The target is an F-BAR domain-containing protein from Gongylonema pulchrum; the sequence used may be only one domain of it.

Target sequence: MLNYVTRRVQLELEHAKRVQNLANQSKVAISEHYLPLKDVFESSFENDIAFCEHTQEAVKHIQDRFIKSLETRREEHERQRRALKNEWLRVTKQVKDTQQELQRARSLLGSRDDGYRKAQEISIRTESTGPAVGSELVRRRKELERRRRNEEEALNKKR

Starting binder, a 74-residue minibinder: SEVTKEDIENAETEEELIDIIIDFAEQVLLYALRNGKLVENLPIFEEILKILDDPGDIEDAKEILIEVYDKIYN

Every structure and every binding effect below is computed, not measured, and none should be taken as an experimental result.

## Candidate 1: I18T + L29H

Flag on I18T + L29H: probable large loss of affinity, by prediction. The starting design remains the running best. Both positions are on the binder's helix 2. I18 packs against target H77, while L29 sits among target V5, I62, F66 and I67. The model places neither new side chain reliably, so their contacts are unknown. A likely reason is polarity: threonine and histidine are both more polar than the residues they replace, and L29's surroundings are greasy. The pair doesn't show which change matters more.

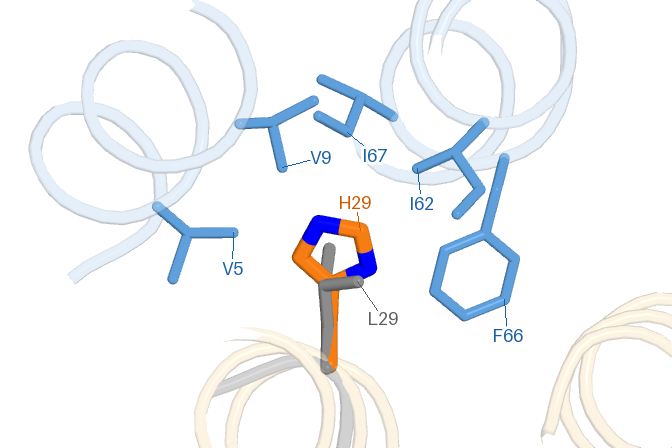
Close-up of L29H laid onto the earlier design's pose, with the old side chain gray, the new one orange, and target V5, V9, I62, F66 and I67 blue. The close-ups each come from a single predicted structure, whose polar contacts are dashed; a bond that most other predictions lack is treated as absent in the text.

## Candidate 2: E15L + L52Y

Checked E15L + L52Y in silico; it looks like a downgrade, and the running best stands. On helix 2, E15 packs on target H77 and forms a salt bridge with target R81. On helix 3, L52 packs on target R73 and hydrogen-bonds to it through its own backbone. Neither replacement gets a trustworthy placement. Leucine has no charge to offer R81, which may explain part of the predicted loss; the tyrosine's share can't be separated.

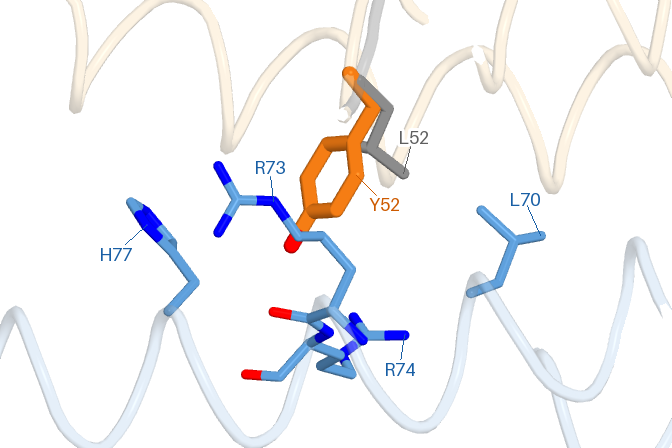
Close-up of L52Y laid onto the earlier design's pose, with target L70, R73, R74 and H77.

## Candidate 3: A25Q + L52M

The A25Q + L52M variant is likely to bind the target less avidly than the running best, so it is set aside. A25, on helix 2, packs on target L70; Q25 reaches both F66 and L70. On helix 3, M52 still packs on target R73, but the backbone hydrogen bond is gone. Elsewhere, E15 loses its contacts with target H77 and R81, and I18 loses H77. The lost polar contacts may outweigh the added packing, though the two changes can't be told apart.

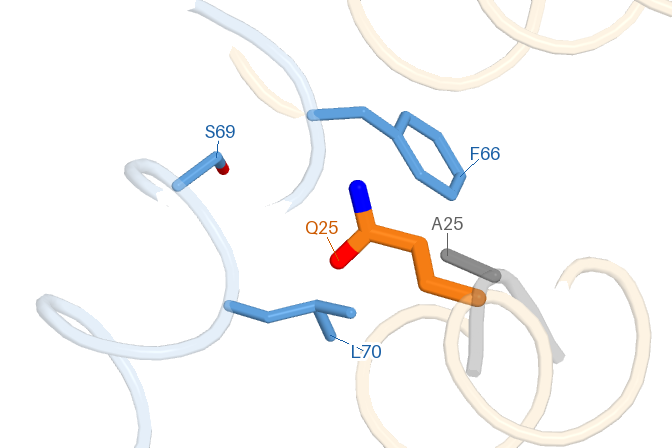
Close-up of A25Q, the old binder laid onto the new pose, with target F66, S69 and L70.

## Candidate 4: L29M + L33N

Flag on L29M + L33N: probable large loss of affinity, again a prediction. The running best is kept. L29 returns, this time with L33, one helical turn further along helix 2. L33 packs on target V5, R8 and V9. The new side chains have no dependable placement. Asparagine is polar and smaller than leucine, a poor match for the two valines, which may be one cause. Methionine is still greasy, so its part in the result is less clear.

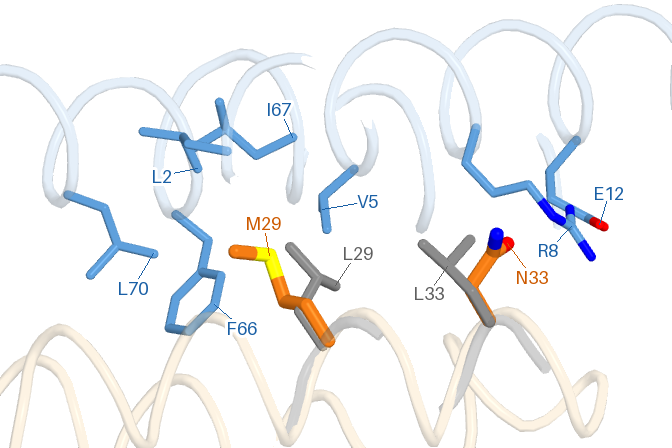
Close-up of L29M and L33N laid onto the earlier design's pose, with target L2, V5, R8, E12, F66, I67 and L70.

## Candidate 5: I18V + R34F

Checked I18V + R34F in silico; it looks like a downgrade, and the running best is unchanged. On helix 2, V18 packs on target R73 as well as H77. R34, near the end of the same helix, has only slight contact with target R8; F34 packs on target Y4 instead. E26 loses its packing on target M1, but I48 and L49 gain contacts with target F66 and R65. On balance these contacts don't explain the predicted loss.

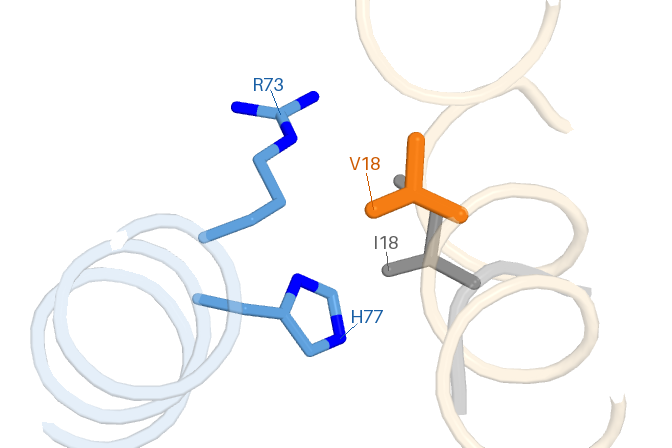
Close-up of I18V, with target R73 and H77.

## Candidate 6: I22V + E26D

The I22V + E26D variant is likely to bind the target less avidly than the running best, which is retained. Both residues are on helix 2. I22 packs on target R74; E26 packs on target M1 and L2 and forms a salt bridge with R74. The model gives no reliable position for either replacement. Each is shorter than the original, and E26D keeps the negative charge, so lost reach is a plausible reason. The pair leaves the blame undivided.

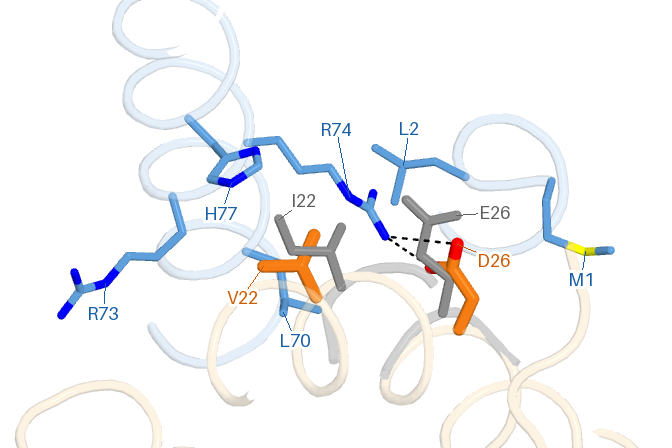
Close-up of E26D and I22V, with target M1, L2, L70, R73, R74 and H77.

## Candidate 7: L29K

Flag on L29K: probable large loss of affinity, as predicted. The running best holds. This change stands alone, so the result belongs to position 29. Leucine there packs on target V5, I62, F66 and I67; the lysine can't be placed with confidence. The likely reason is simple: a positive charge is poorly suited to a patch of greasy side chains.

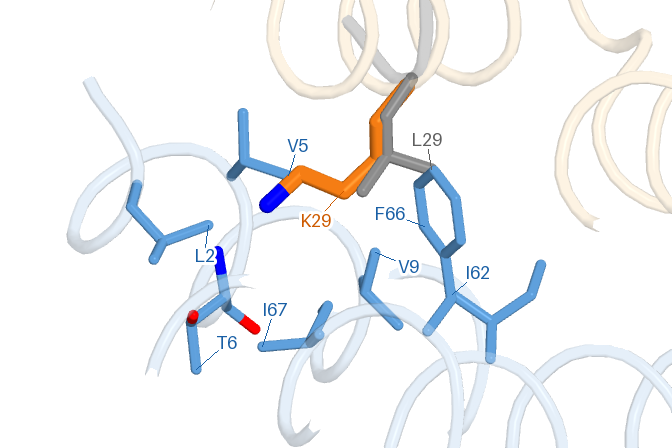
Close-up of L29K laid onto the earlier design's pose, with target L2, V5, T6, V9, I62, F66 and I67.

## Candidate 8: D23N + E46D

Checked D23N + E46D in silico; it looks like an upgrade, and this design becomes the running best. On helix 2, D23 forms a salt bridge with target R74, whereas N23 only grazes it. On helix 3, D46 keeps the hydrogen bond to target H61 but gives up E46's salt bridge with R65. Counted by charge pairs alone, this should hurt. New packing of I18 on target R73, L42 on H61 and I48 on F66 may compensate, but that is a tentative reading, and neither change can claim the gain.

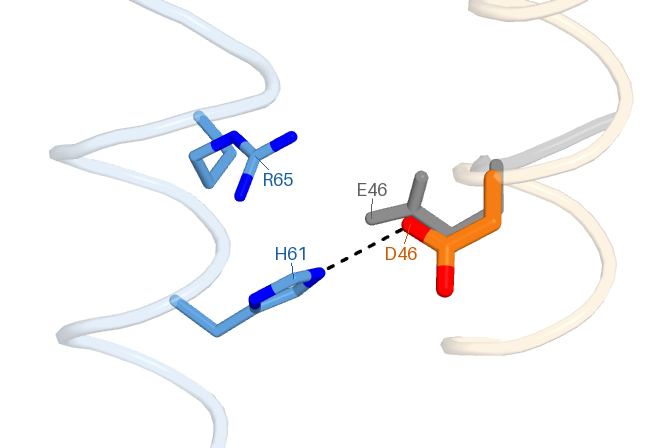
Close-up of E46D, with target H61 and R65.

## Candidate 9: E15D

The E15D variant is likely to bind the target about as well as the running best, so it isn't carried forward. D15 still packs on target H77 and keeps the salt bridge with target R81, and it adds a hydrogen bond to H77. Retaining the negative charge probably explains why so little changes.

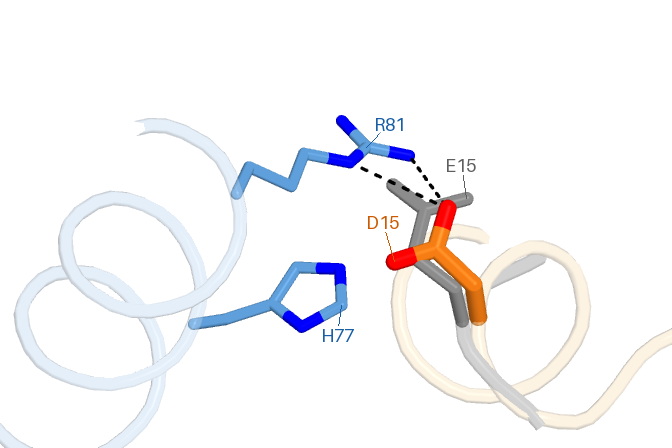
Close-up of E15D, with target H77 and R81.

## Candidate 10: L30V

Flag on L30V: probable affinity loss, in the model's estimate. The running best stays. On helix 2, L30 packs on target M1, Y4 and V5; V30 keeps only M1. V39, in the loop after the helix, also loses its packing on target A58. Valine is smaller than leucine, and here it seems to be too small to cover the same surface.

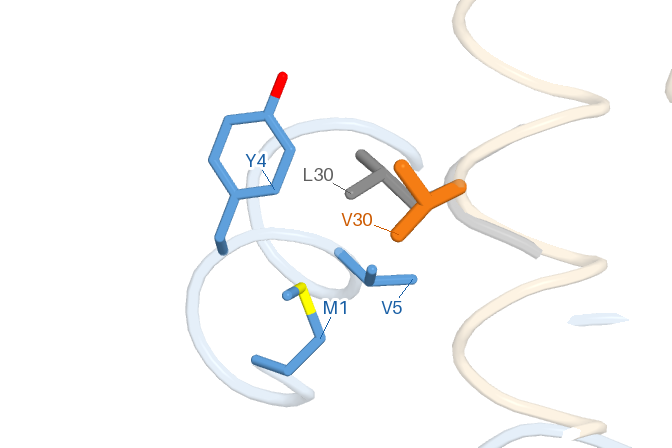
Close-up of L30V, with target M1, Y4 and V5.

## Candidate 11: L33Q + F45I

Checked L33Q + F45I in silico; it looks like a severe downgrade, so the running best survives. L33 on helix 2 packs on target V5, R8 and V9, and F45 on helix 3 packs on target I62 and F66. Neither new side chain is placed reliably. Glutamine brings polarity to a mostly greasy spot, and isoleucine lacks the aromatic ring; either could contribute to the predicted loss.

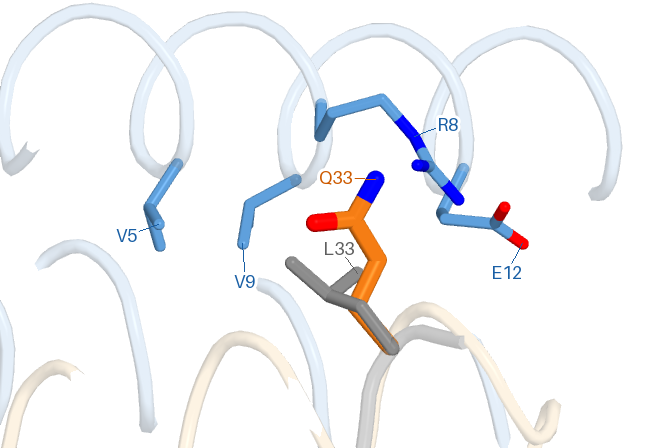
Close-up of L33Q laid onto the earlier design's pose, with target V5, R8, V9 and E12.

## Candidate 12: L42V

The L42V variant is likely to bind the target more avidly than the running best, and it takes over that role. On helix 3, L42 packs on target A58, H61 and I62; V42 keeps A58 and I62 but drops H61. V39 gains packing on target T55, while L29 loses I62. The change is tested alone, so the credit is its own, but these contacts don't clearly explain the predicted gain.

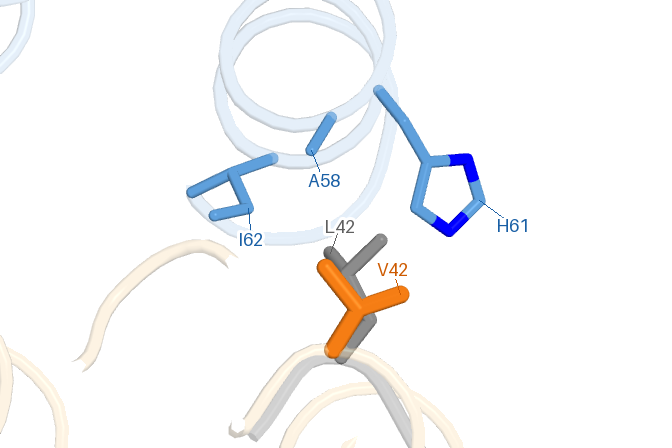
Close-up of L42V, with target A58, H61 and I62.

## Candidate 13: L33F + L52F

Flag on L33F + L52F: probable large loss of affinity, by prediction. The running best is kept. L33 packs on target V5, R8 and V9; L52 packs on S69, L70 and R73 and makes its backbone hydrogen bond to R73. Neither phenylalanine has a confident placement. Both are greasy, so polarity isn't the problem; their bulk may be, though the pair doesn't show where.

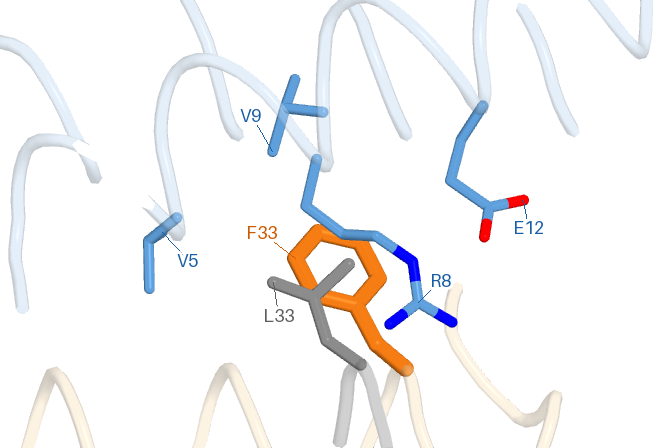
Close-up of L33F, with target V5, R8, V9 and E12.

## Candidate 14: N23S + A25G

Checked N23S + A25G in silico; it looks like a wash, and the running best stays put. On helix 2, N23 hydrogen-bonds to target R74, and S23 makes no lasting contact. A25 packs on target F66 and L70, which G25 hardly meets. I22 also loses target H77, and L49 loses F66. So many lost contacts would suggest a decline, and the contacts don't explain why none is predicted.

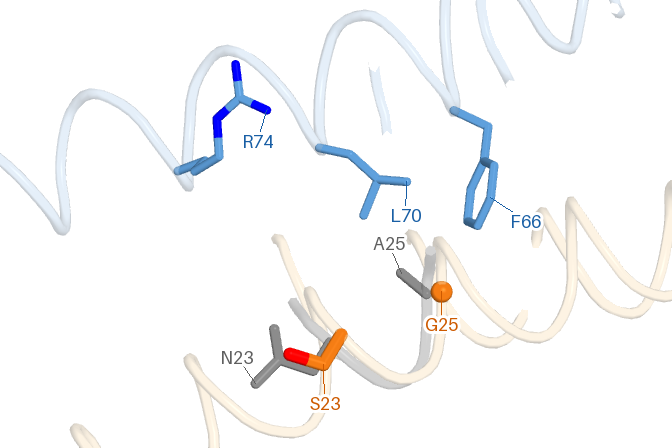
Close-up of A25G and N23S, with target F66, L70 and R74.

## Candidate 15: E26K + F45L

The E26K + F45L variant is likely to bind the target far less avidly than the running best, which remains in place. E26 packs on target L2 and L70 and forms a salt bridge with target R74. K26 packs on M1 and puts a positive charge near that arginine. L45 still packs on target I62 and F66, without the aromatic ring. Repulsion between like charges is a reasonable suspect, but the pair doesn't isolate it.

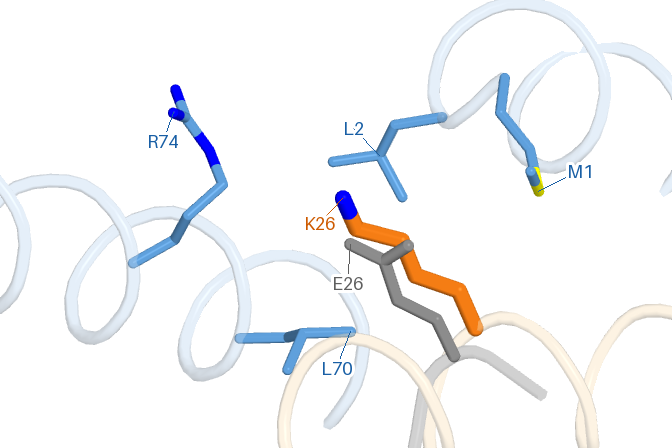
Close-up of E26K, with target M1, L2, L70 and R74.

## Candidate 16: E26Q + D53E

Flag on E26Q + D53E: probable affinity gain, as modelled, and a new running best. Q26 gives up the salt bridge with target R74, but packs on M1, L2 and L70, and its side chain hydrogen-bonds to the backbone of L2. On helix 3, D53 hydrogen-bonds to target S69; E53 instead forms a salt bridge with target R65 and a backbone hydrogen bond to R73. The new polar contacts may account for the gain, which the two changes share.

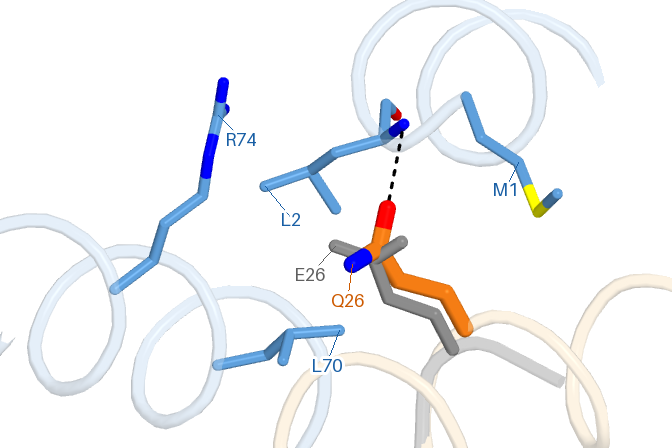
Close-up of E26Q, with target M1, L2, L70 and R74.

## The overall best

The last candidate is the overall best, predicted to bind far better than the starting design. It carries D23N, E26Q, L42V, E46D and D53E.

Final binder: SEVTKEDIENAETEEELIDIIINFAQQVLLYALRNGKLVENVPIFDEILKILEDPGDIEDAKEILIEVYDKIYN

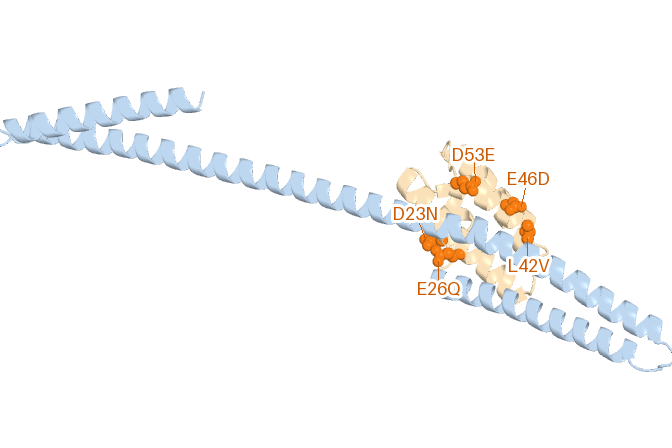
The whole final complex, target pale blue and binder pale orange, with the side chains that differ from the start as orange spheres.

## What this target wants from a binder

The predictions favor a greasy center on helix 2. Position 29 wants leucine: histidine, methionine and lysine all come out far worse, and lysine does so alone. Position 33 also appears to want leucine, since asparagine, glutamine and phenylalanine all fail badly, though always beside another change. At position 30, leucine is favored over the smaller valine.

On helix 3, the predictions favor valine at 42, phenylalanine at 45 and leucine at 52. The case for 42 rests on a single change; those for 45 and 52 rest on pairs.

Around the edge, the target offers arginines and histidines. A negative charge at 15 suits H77 and R81, and aspartate serves about as well as glutamate. Position 26 seems to favor glutamine, while lysine near R74 looks risky. Asparagine at 23, aspartate at 46 and glutamate at 53 all arrive in improved pairs, so their separate worth is unproven.

What to avoid, then, is polarity or charge in the greasy center, and positive charge facing the target's arginines. Nor is a longer list of contacts a guarantee: several predictions here run against it.